# Designing a nanobody against a COQ10 START domain

The target is Coenzyme Q-binding protein COQ10 START domain-containing protein.

Target sequence: MSTVQESIEVEVPLSTAYNQWTQFEDFPRFMEGVEQVTQVDERHNHWRTKVAGVTREFDTEIVDQLPDHKIAWRTLGGEVRQMGVVTFEPLDEARTQVRLAIDFEPDGVAEKAADAMGLVDRRVKGDLKRFKSFVEERGVAEGGWRGRITPGS

Starting nanobody, numbered sequentially along the chain: QVQLQESGGGLVQAGGSLRLSCAASGRIDDNYTMGWFRQAPGTEREFVAAIYWSSGAAYYADSVKGRFTISIDKAKNTVYLQMNSLKPEDTAVYYCAAPSVYSVSVENYYWGQGTQVTVSS

The predicted pose of the binder on its target:
């Protein structure tokens, strides 16, 4: 598994940043390459992505969710193997540190793994910047899911 | 590599207090939270409290909010859990954990060995 880790400071309160991230069906509005996300139930989403002309569909499961603190997910089966976590730390009443990590299985040999990490890293950076702009321009989240999902055993 | 050592567990009567400590060996930096989970026999391990190493921001489970306080001492590389107004239902093994803020699942956390807390009626 290869890992990319990025962070950004957003100028909104903690709950605003967290609540917006729980709105997975909004992700196409700020994440490059995400065409659609459909929430199947409280734990499961279906994704359609198109990156460099390649369309992929996959399902994800939320594996950890603590309100105002973190959301973690993984892909279910199939050829796309990815896990992710986002955490939200209050810097003060109006600012939040958002940290995002993506663990993924790159295709091919070790030298292609380094290239894939660089591409994913640049995309993650861009996605965080777009998230920042999206949430700061609105000033509030469009909704929010405040339930708690506890990791298995 | 981080190793965690809990202390401070024991037997206490309902309404009493205990202070748990968790000392970390190894580097803890601004990319970590530290916290506590607990497990009673026949139950799943449940979240109790966590604190960001960087800012000191703390989070609590609803069941302990207002009674427990988590804190850090960066100089001693240690997290504390002050447990007040203890109830019999707080009886459990308490585990210290030190997840990176980038950790996806609890199986990737660093875990202590646990310390028993028993609250008698």
């Amino acid at each position: 598994m290869s890992t990319v880790q990025e962070s950004i400071e957003v100028e909104v309160p903690l709950s605003t940043a967290y609540n917006q991230w729980t709105q997975f069906e909004d992700f196409p509005r700020f994440m490059e390459g995400v065409e659609q996300v459909t929430q199947v139930d409280e734990r499961h989403n279906h994704w359609r992505t198109k990156v460099a002309g390649v369309t992929r569909e996959f399902d994800t499961e939320i594996v950890d969710q603590l309100p105002d603190h973190k959301i973690a997910w993984r892909t279910l089966g199939g050829e796309v193997r990815q896990m992710g976590v986002v955490t939200f730390e209050p810097l003060d009443e109006a600012r939040t540190q958002v940290r995002l990590a993506i663990d993924f299985e790159p295709d091919g040999v070790a030298e292609k793994a380094a290239d894939a990490m660089g591409l994913v890293d640049r995309r993650v950076k861009g996605d965080l910047k777009r998230f920042k702009s999206f949430v700061e321009e609105r000033g509030v989240a469009e909704g929010g899911w405040r339930g708690r999902i506890t990791p298995g055993s | 590599q981080v190793q965690l050592q809990e202390s401070g567990g024991g037997l206490v009567q309902a309404g009493g207090s205990l202070r748990l400590s968790c000392a970390a060996s190894g580097r803890i930096d601004d990319n970590y939270t530290m916290g506590w989970f607990r497990q009673a026999p026949g139950t799943e391990r449940e979240f109790v409290a966590a604190i960001y190493w960087s800012s000191g921001a703390a989070y609590y489970a609803d069941s302990v909010k207002g009674r427990f306080t988590i804190s850090i001492d960066k100089a001693k590389n240690t997290v504390y859990l002050q447990m007040n107004s203890l109830k019999p239902e707080d009886t459990a093994v308490y585990y210290c954990a030190a997840p990176s803020v980038y950790s996806v699942s609890v199986e990737n956390y660093y875990w202590g060995q646990g310390t028993q807390v028993t609250v008698s009626s």

All structures and binding outcomes here are computed predictions, not laboratory measurements.

## Y52W + S55G + Y102F + Y109F

Problem: What happens to predicted affinity when the binder receives Y52W + S55G + Y102F + Y109F?

Solution: It falls sharply, and no reliable pose emerges. In the starting binder, Y52, S55 and Y109 hydrogen-bond to target H69, E89 and K70, respectively. Each change removes a hydroxyl, which may cost those bonds.

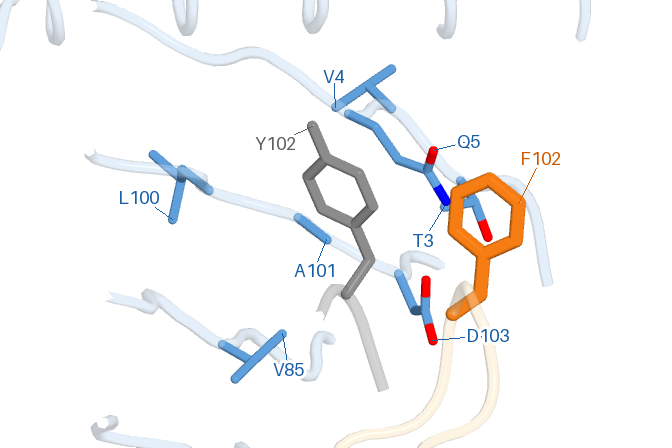
Y102F laid onto the earlier pose near target Q5, L100 and A101, with the old side chain gray, the new orange and target residues blue. Each close-up shows one of several predicted models, with close polar atoms joined by dashes; the text goes by what most predictions agree on, which may be fewer bonds.

## Y52W + A57S + V104P + N108Y

Problem: Does Y52W + A57S + V104P + N108Y leave predicted binding better or worse?

Solution: Much worse, with an uncertain pose. Binder A57 originally rests against target P90, and binder V104 against the target strand at G84 and V85. Proline could distort CDR3, but no change is isolated.

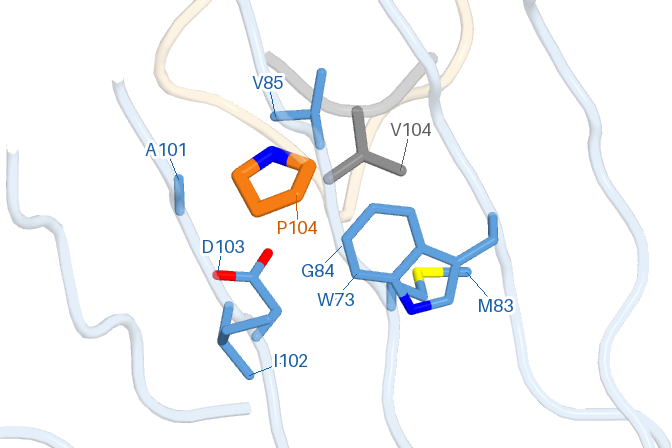
V104P near target G84 and V85.

## Y52V + V101A

Problem: Does Y52V + V101A weaken predicted binding?

Solution: Yes, greatly, and the binder cannot be placed reliably. Both side chains shrink, probably withdrawing binder Y52's contacts with target H69, F88 and E89, and binder V101's with target R99.

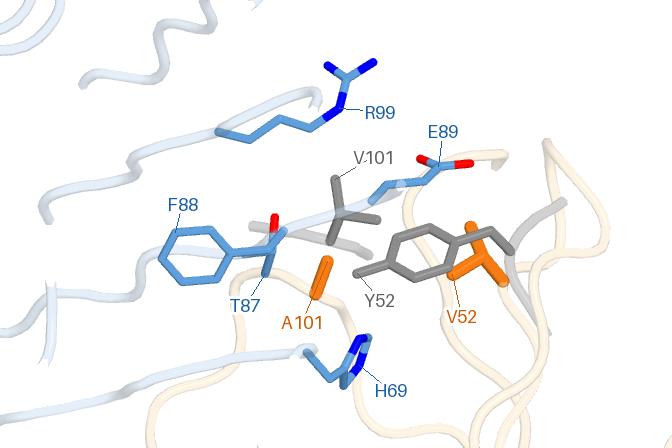
Y52V + V101A near target H69, E89 and R99.

## Y52Q + S55K + Y59G + Y102Q

Problem: What affinity change is expected for Y52Q + S55K + Y59G + Y102Q?

Solution: A large decrease, without a dependable pose. The binder gives up rings that cover target H69 and the patch around Q5 and R99, plausibly losing too much packing. The starting design remains the working design.

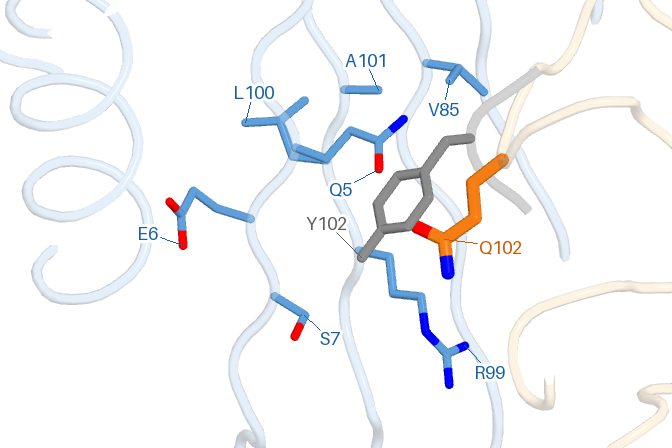
Y102Q laid onto the earlier pose near target Q5, R99 and A101.

## P99Y

Problem: True or false: P99Y is predicted to favor binding.

Solution: True. Binder P99 in CDR3 has no consistent contact, whereas tyrosine reaches target H69 and hydrogen-bonds to it. That added bond probably explains the gain, and P99Y enters the working design.

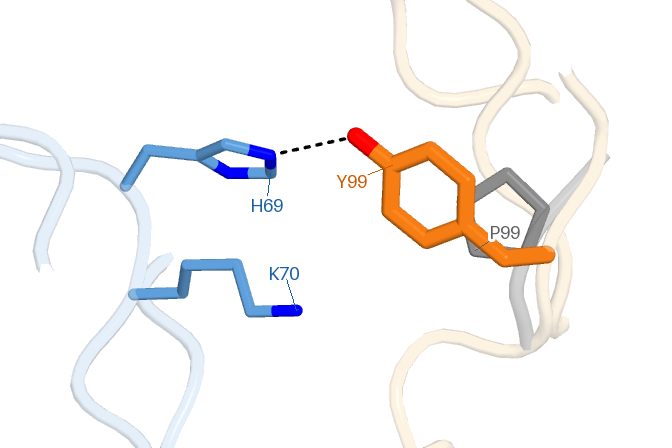
P99Y near target H69 and K70.

## N31L

Problem: Could N31L tighten the modelled hold on the target?

Solution: No, it loosens greatly and the pose becomes uncertain. Binder N31 in CDR1 only grazes target R99, so contacts do not explain the loss. Asparagine may help shape the loop.

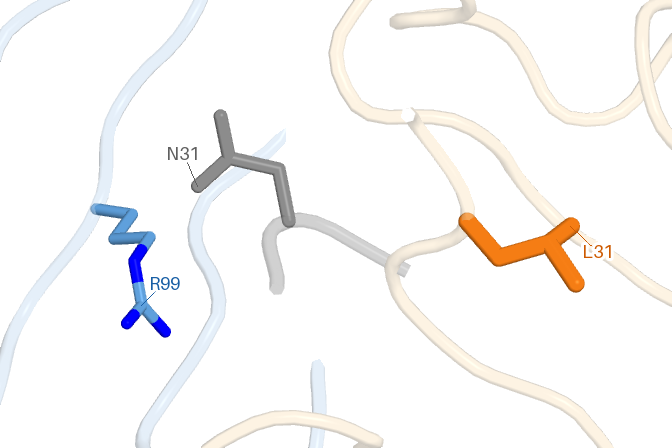
N31L laid onto the earlier pose near target R99.

## Y52W + S55N + Y59T + S103D

Problem: What happens to predicted affinity with Y52W + S55N + Y59T + S103D?

Solution: It rises, and all four changes join the working design. Binder W52 keeps tyrosine's bond to the target F88 backbone and spreads across target L14, H69, F88, E89 and P90. Binder T59 hydrogen-bonds to target H69, giving up the old ring's contacts with L14, D68 and F88. Binder N55 trades bonds with target E89 for one to the P90 backbone, while binder position 103 stays peripheral. Binder V101 gains a backbone bond to target T87.

Y52W also appears in two earlier, poorer variants, so its companions matter. Perhaps the smaller T59 makes room for tryptophan near target L14.

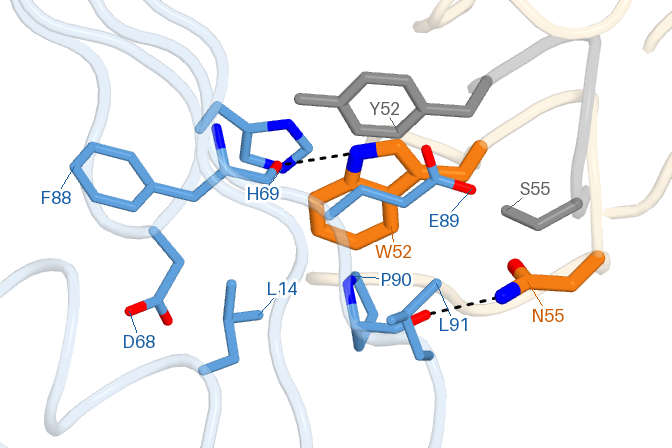
Y52W + S55N near target L14, H69, F88, E89 and P90.

## S54Y + Y102R

Problem: Is predicted binding better or worse with S54Y + Y102R?

Solution: Far worse. Binder Y54 reaches the target P90 backbone but loses serine's hydrogen bond to target E89. Binder R102 abandons tyrosine's contacts with target Q5 and A101 and sits beside target R99, where the like charges probably repel.

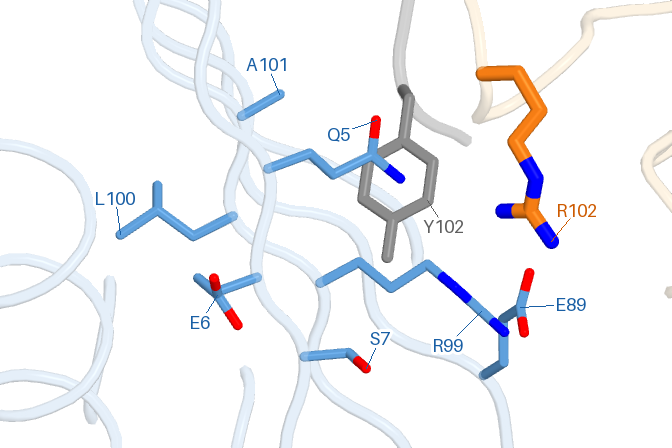
Y102R near target Q5, R99 and A101.

## W52F + T59Y + Y99P + N108D

Problem: Does W52F + T59Y + Y99P + N108D weaken modelled binding?

Solution: Yes, severely, leaving no trustworthy pose. Phenylalanine lacks the donor for binder W52's bond to the target F88 backbone. The binder also loses T59 and Y99, both bonded to target H69, so several losses may combine.

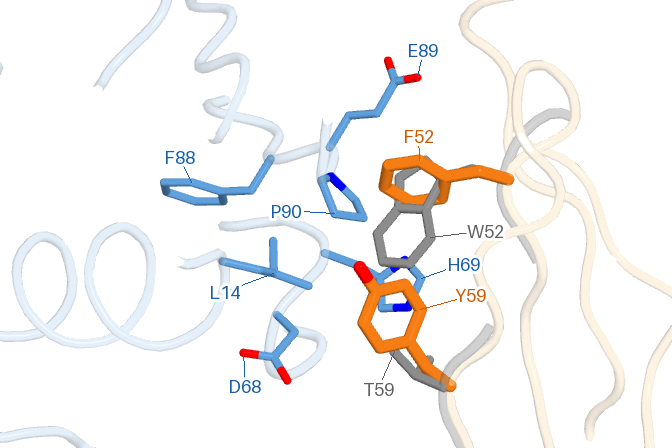
W52F + T59Y laid onto the earlier pose near target L14, H69 and F88.

## T59G

Problem: What is the expected affinity change for T59G?

Solution: A steep decrease, with the pose unresolved. Glycine removes the side chain with which binder T59 meets target H69 and adds backbone flexibility. Either effect could unsettle CDR2.

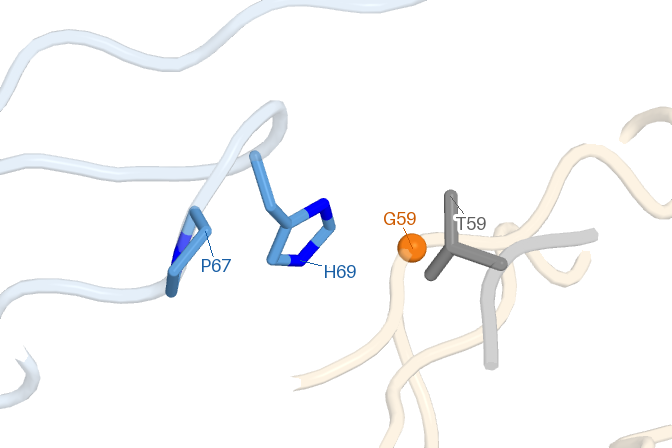
T59G near target P67 and H69.

## Y99F + V101T + Y102L + Y109N

Problem: True or false: Y99F + V101T + Y102L + Y109N should favor binding in the prediction.

Solution: False; it strongly disfavors binding, and placement is unreliable. Binder Y99 and Y109 hydrogen-bond to target H69 and D64, and binder Y102 lies against target Q5, R99 and A101. Losing these tyrosines together plausibly strips CDR3 of bonds and surface.

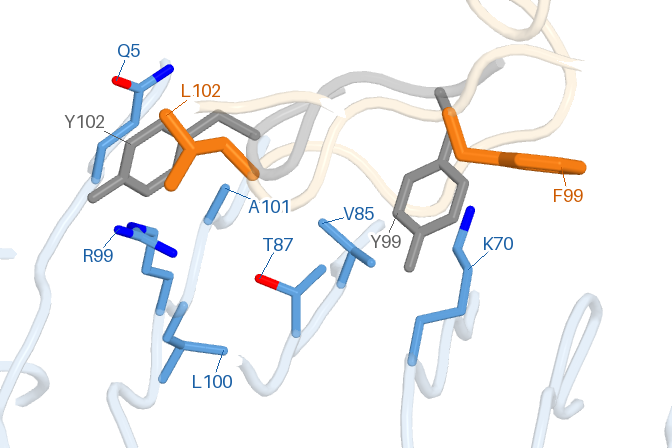
Y102L + Y99F laid onto the earlier pose near target Q5, K70 and R99.

## S54R + T59W + V101Y + N108E

Problem: Could S54R + T59W + V101Y + N108E give a tighter predicted hold?

Solution: No, a far looser one, with no settled pose. Binder S54, T59, V101 and N108 hydrogen-bond to target E89, H69, T87 and K70, respectively. Every replacement is larger, so crowding may outweigh any new charge pairing.

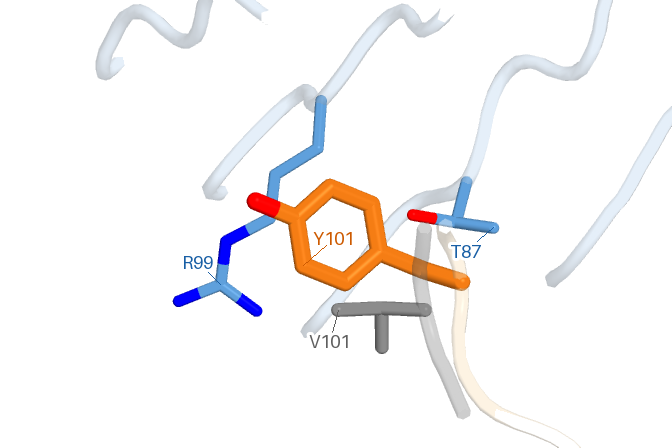
V101Y near target T87 and R99.

## Y99S

Problem: What happens to computed affinity when the binder takes Y99S?

Solution: It drops steeply. Serine hydrogen-bonds to target K70 but loses tyrosine's bond to target H69. Binder V101 and N108 also lose their bonds to target T87 and K70. A hydroxyl alone seems insufficient without the ring's reach and bulk.

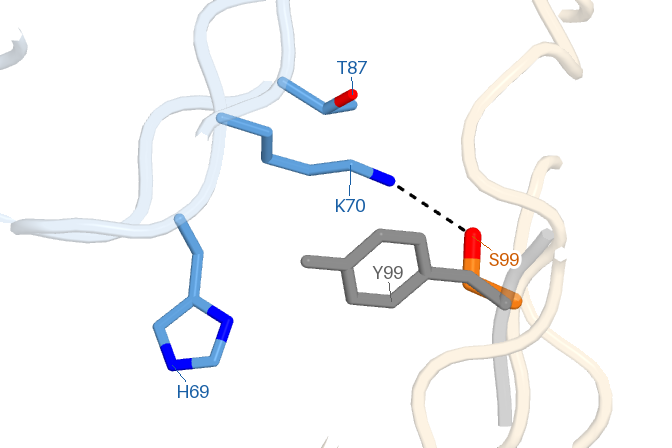
Y99S near target H69, K70 and T87.

## A50V + V106M + N108K + Y109R

Problem: Does A50V + V106M + N108K + Y109R make modelled binding better or worse?

Solution: Much worse, despite new contacts. Binder V50 presses against target H69, and binder M106 against target D64. Binder R109 forms a salt bridge with D64 but approaches the positive target K70, to which binder position 108 no longer bonds. Binder W52 and T59 also lose their bonds to target F88 and H69. Repulsion and crowding may both contribute.

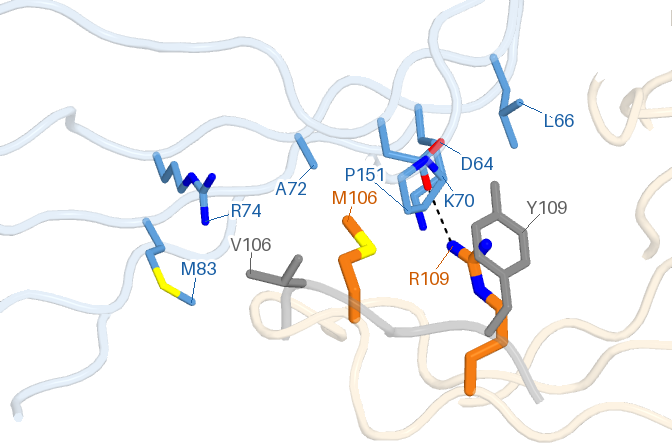
Y109R + V106M near target D64, K70 and P151.

## S100N + Y102W

Problem: Does S100N + Y102W weaken predicted binding?

Solution: No, it strengthens it, and both changes are kept. Binder W102 retains tyrosine's contacts with target Q5 and R99, exchanging A101 for E6. Its broader ring may cover these strands better. Binder position 100 has no consistent contact before or after, though it could influence loop shape.

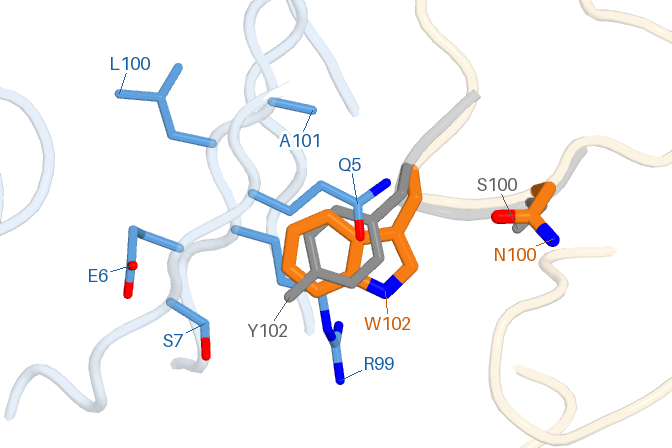
Y102W + S100N near target Q5, E6 and R99.

## The final design

The best design carries Y52W + S55N + Y59T + P99Y + S100N + Y102W + S103D. It is predicted to bind far better than the start, with a confidently modelled interface.

Final sequence: QVQLQESGGGLVQAGGSLRLSCAASGRIDDNYTMGWFRQAPGTEREFVAAIWWSNGAATYADSVKGRFTISIDKAKNTVYLQMNSLKPEDTAVYYCAAYNVWDVSVENYYWGQGTQVTVSS

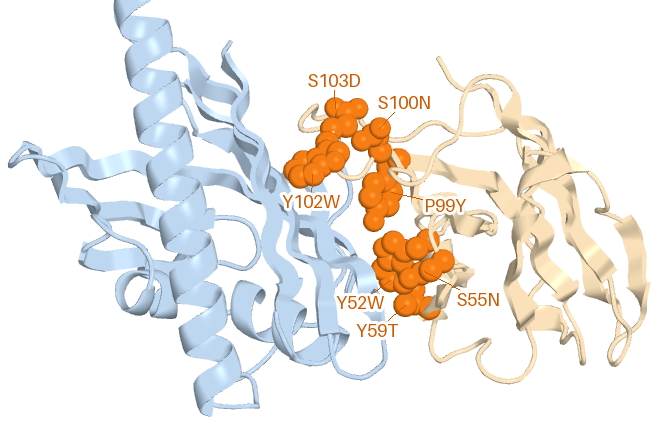
The final complex, with the target pale blue, the binder pale orange and side chains differing from the start as orange spheres.

## What this target wants

The predictions favor hydrogen bonds to target H69 from a long aromatic side chain, binder Y99, and a compact polar one, binder T59. Single changes support these positions most directly, along with keeping binder N31.

Other preferences rest on combined changes and modelled contacts. In CDR2, they favor W52, alongside T59, over target L14 and F88 to P90, with small polar S54 and N55 bonding to target E89 and P90. In CDR3, they favor W102 across target Q5, E6 and R99, and compact hydrophobic V101 and V104 against target T87 and V85. Neutral binder N108 and Y109 supply bonds to target K70 and D64.

The predictions argue against positive charge near target R99 or K70, glycine at binder position 59, serine at 99, leucine at 31, and shrinking several interface rings or enlarging several compact contacts at once.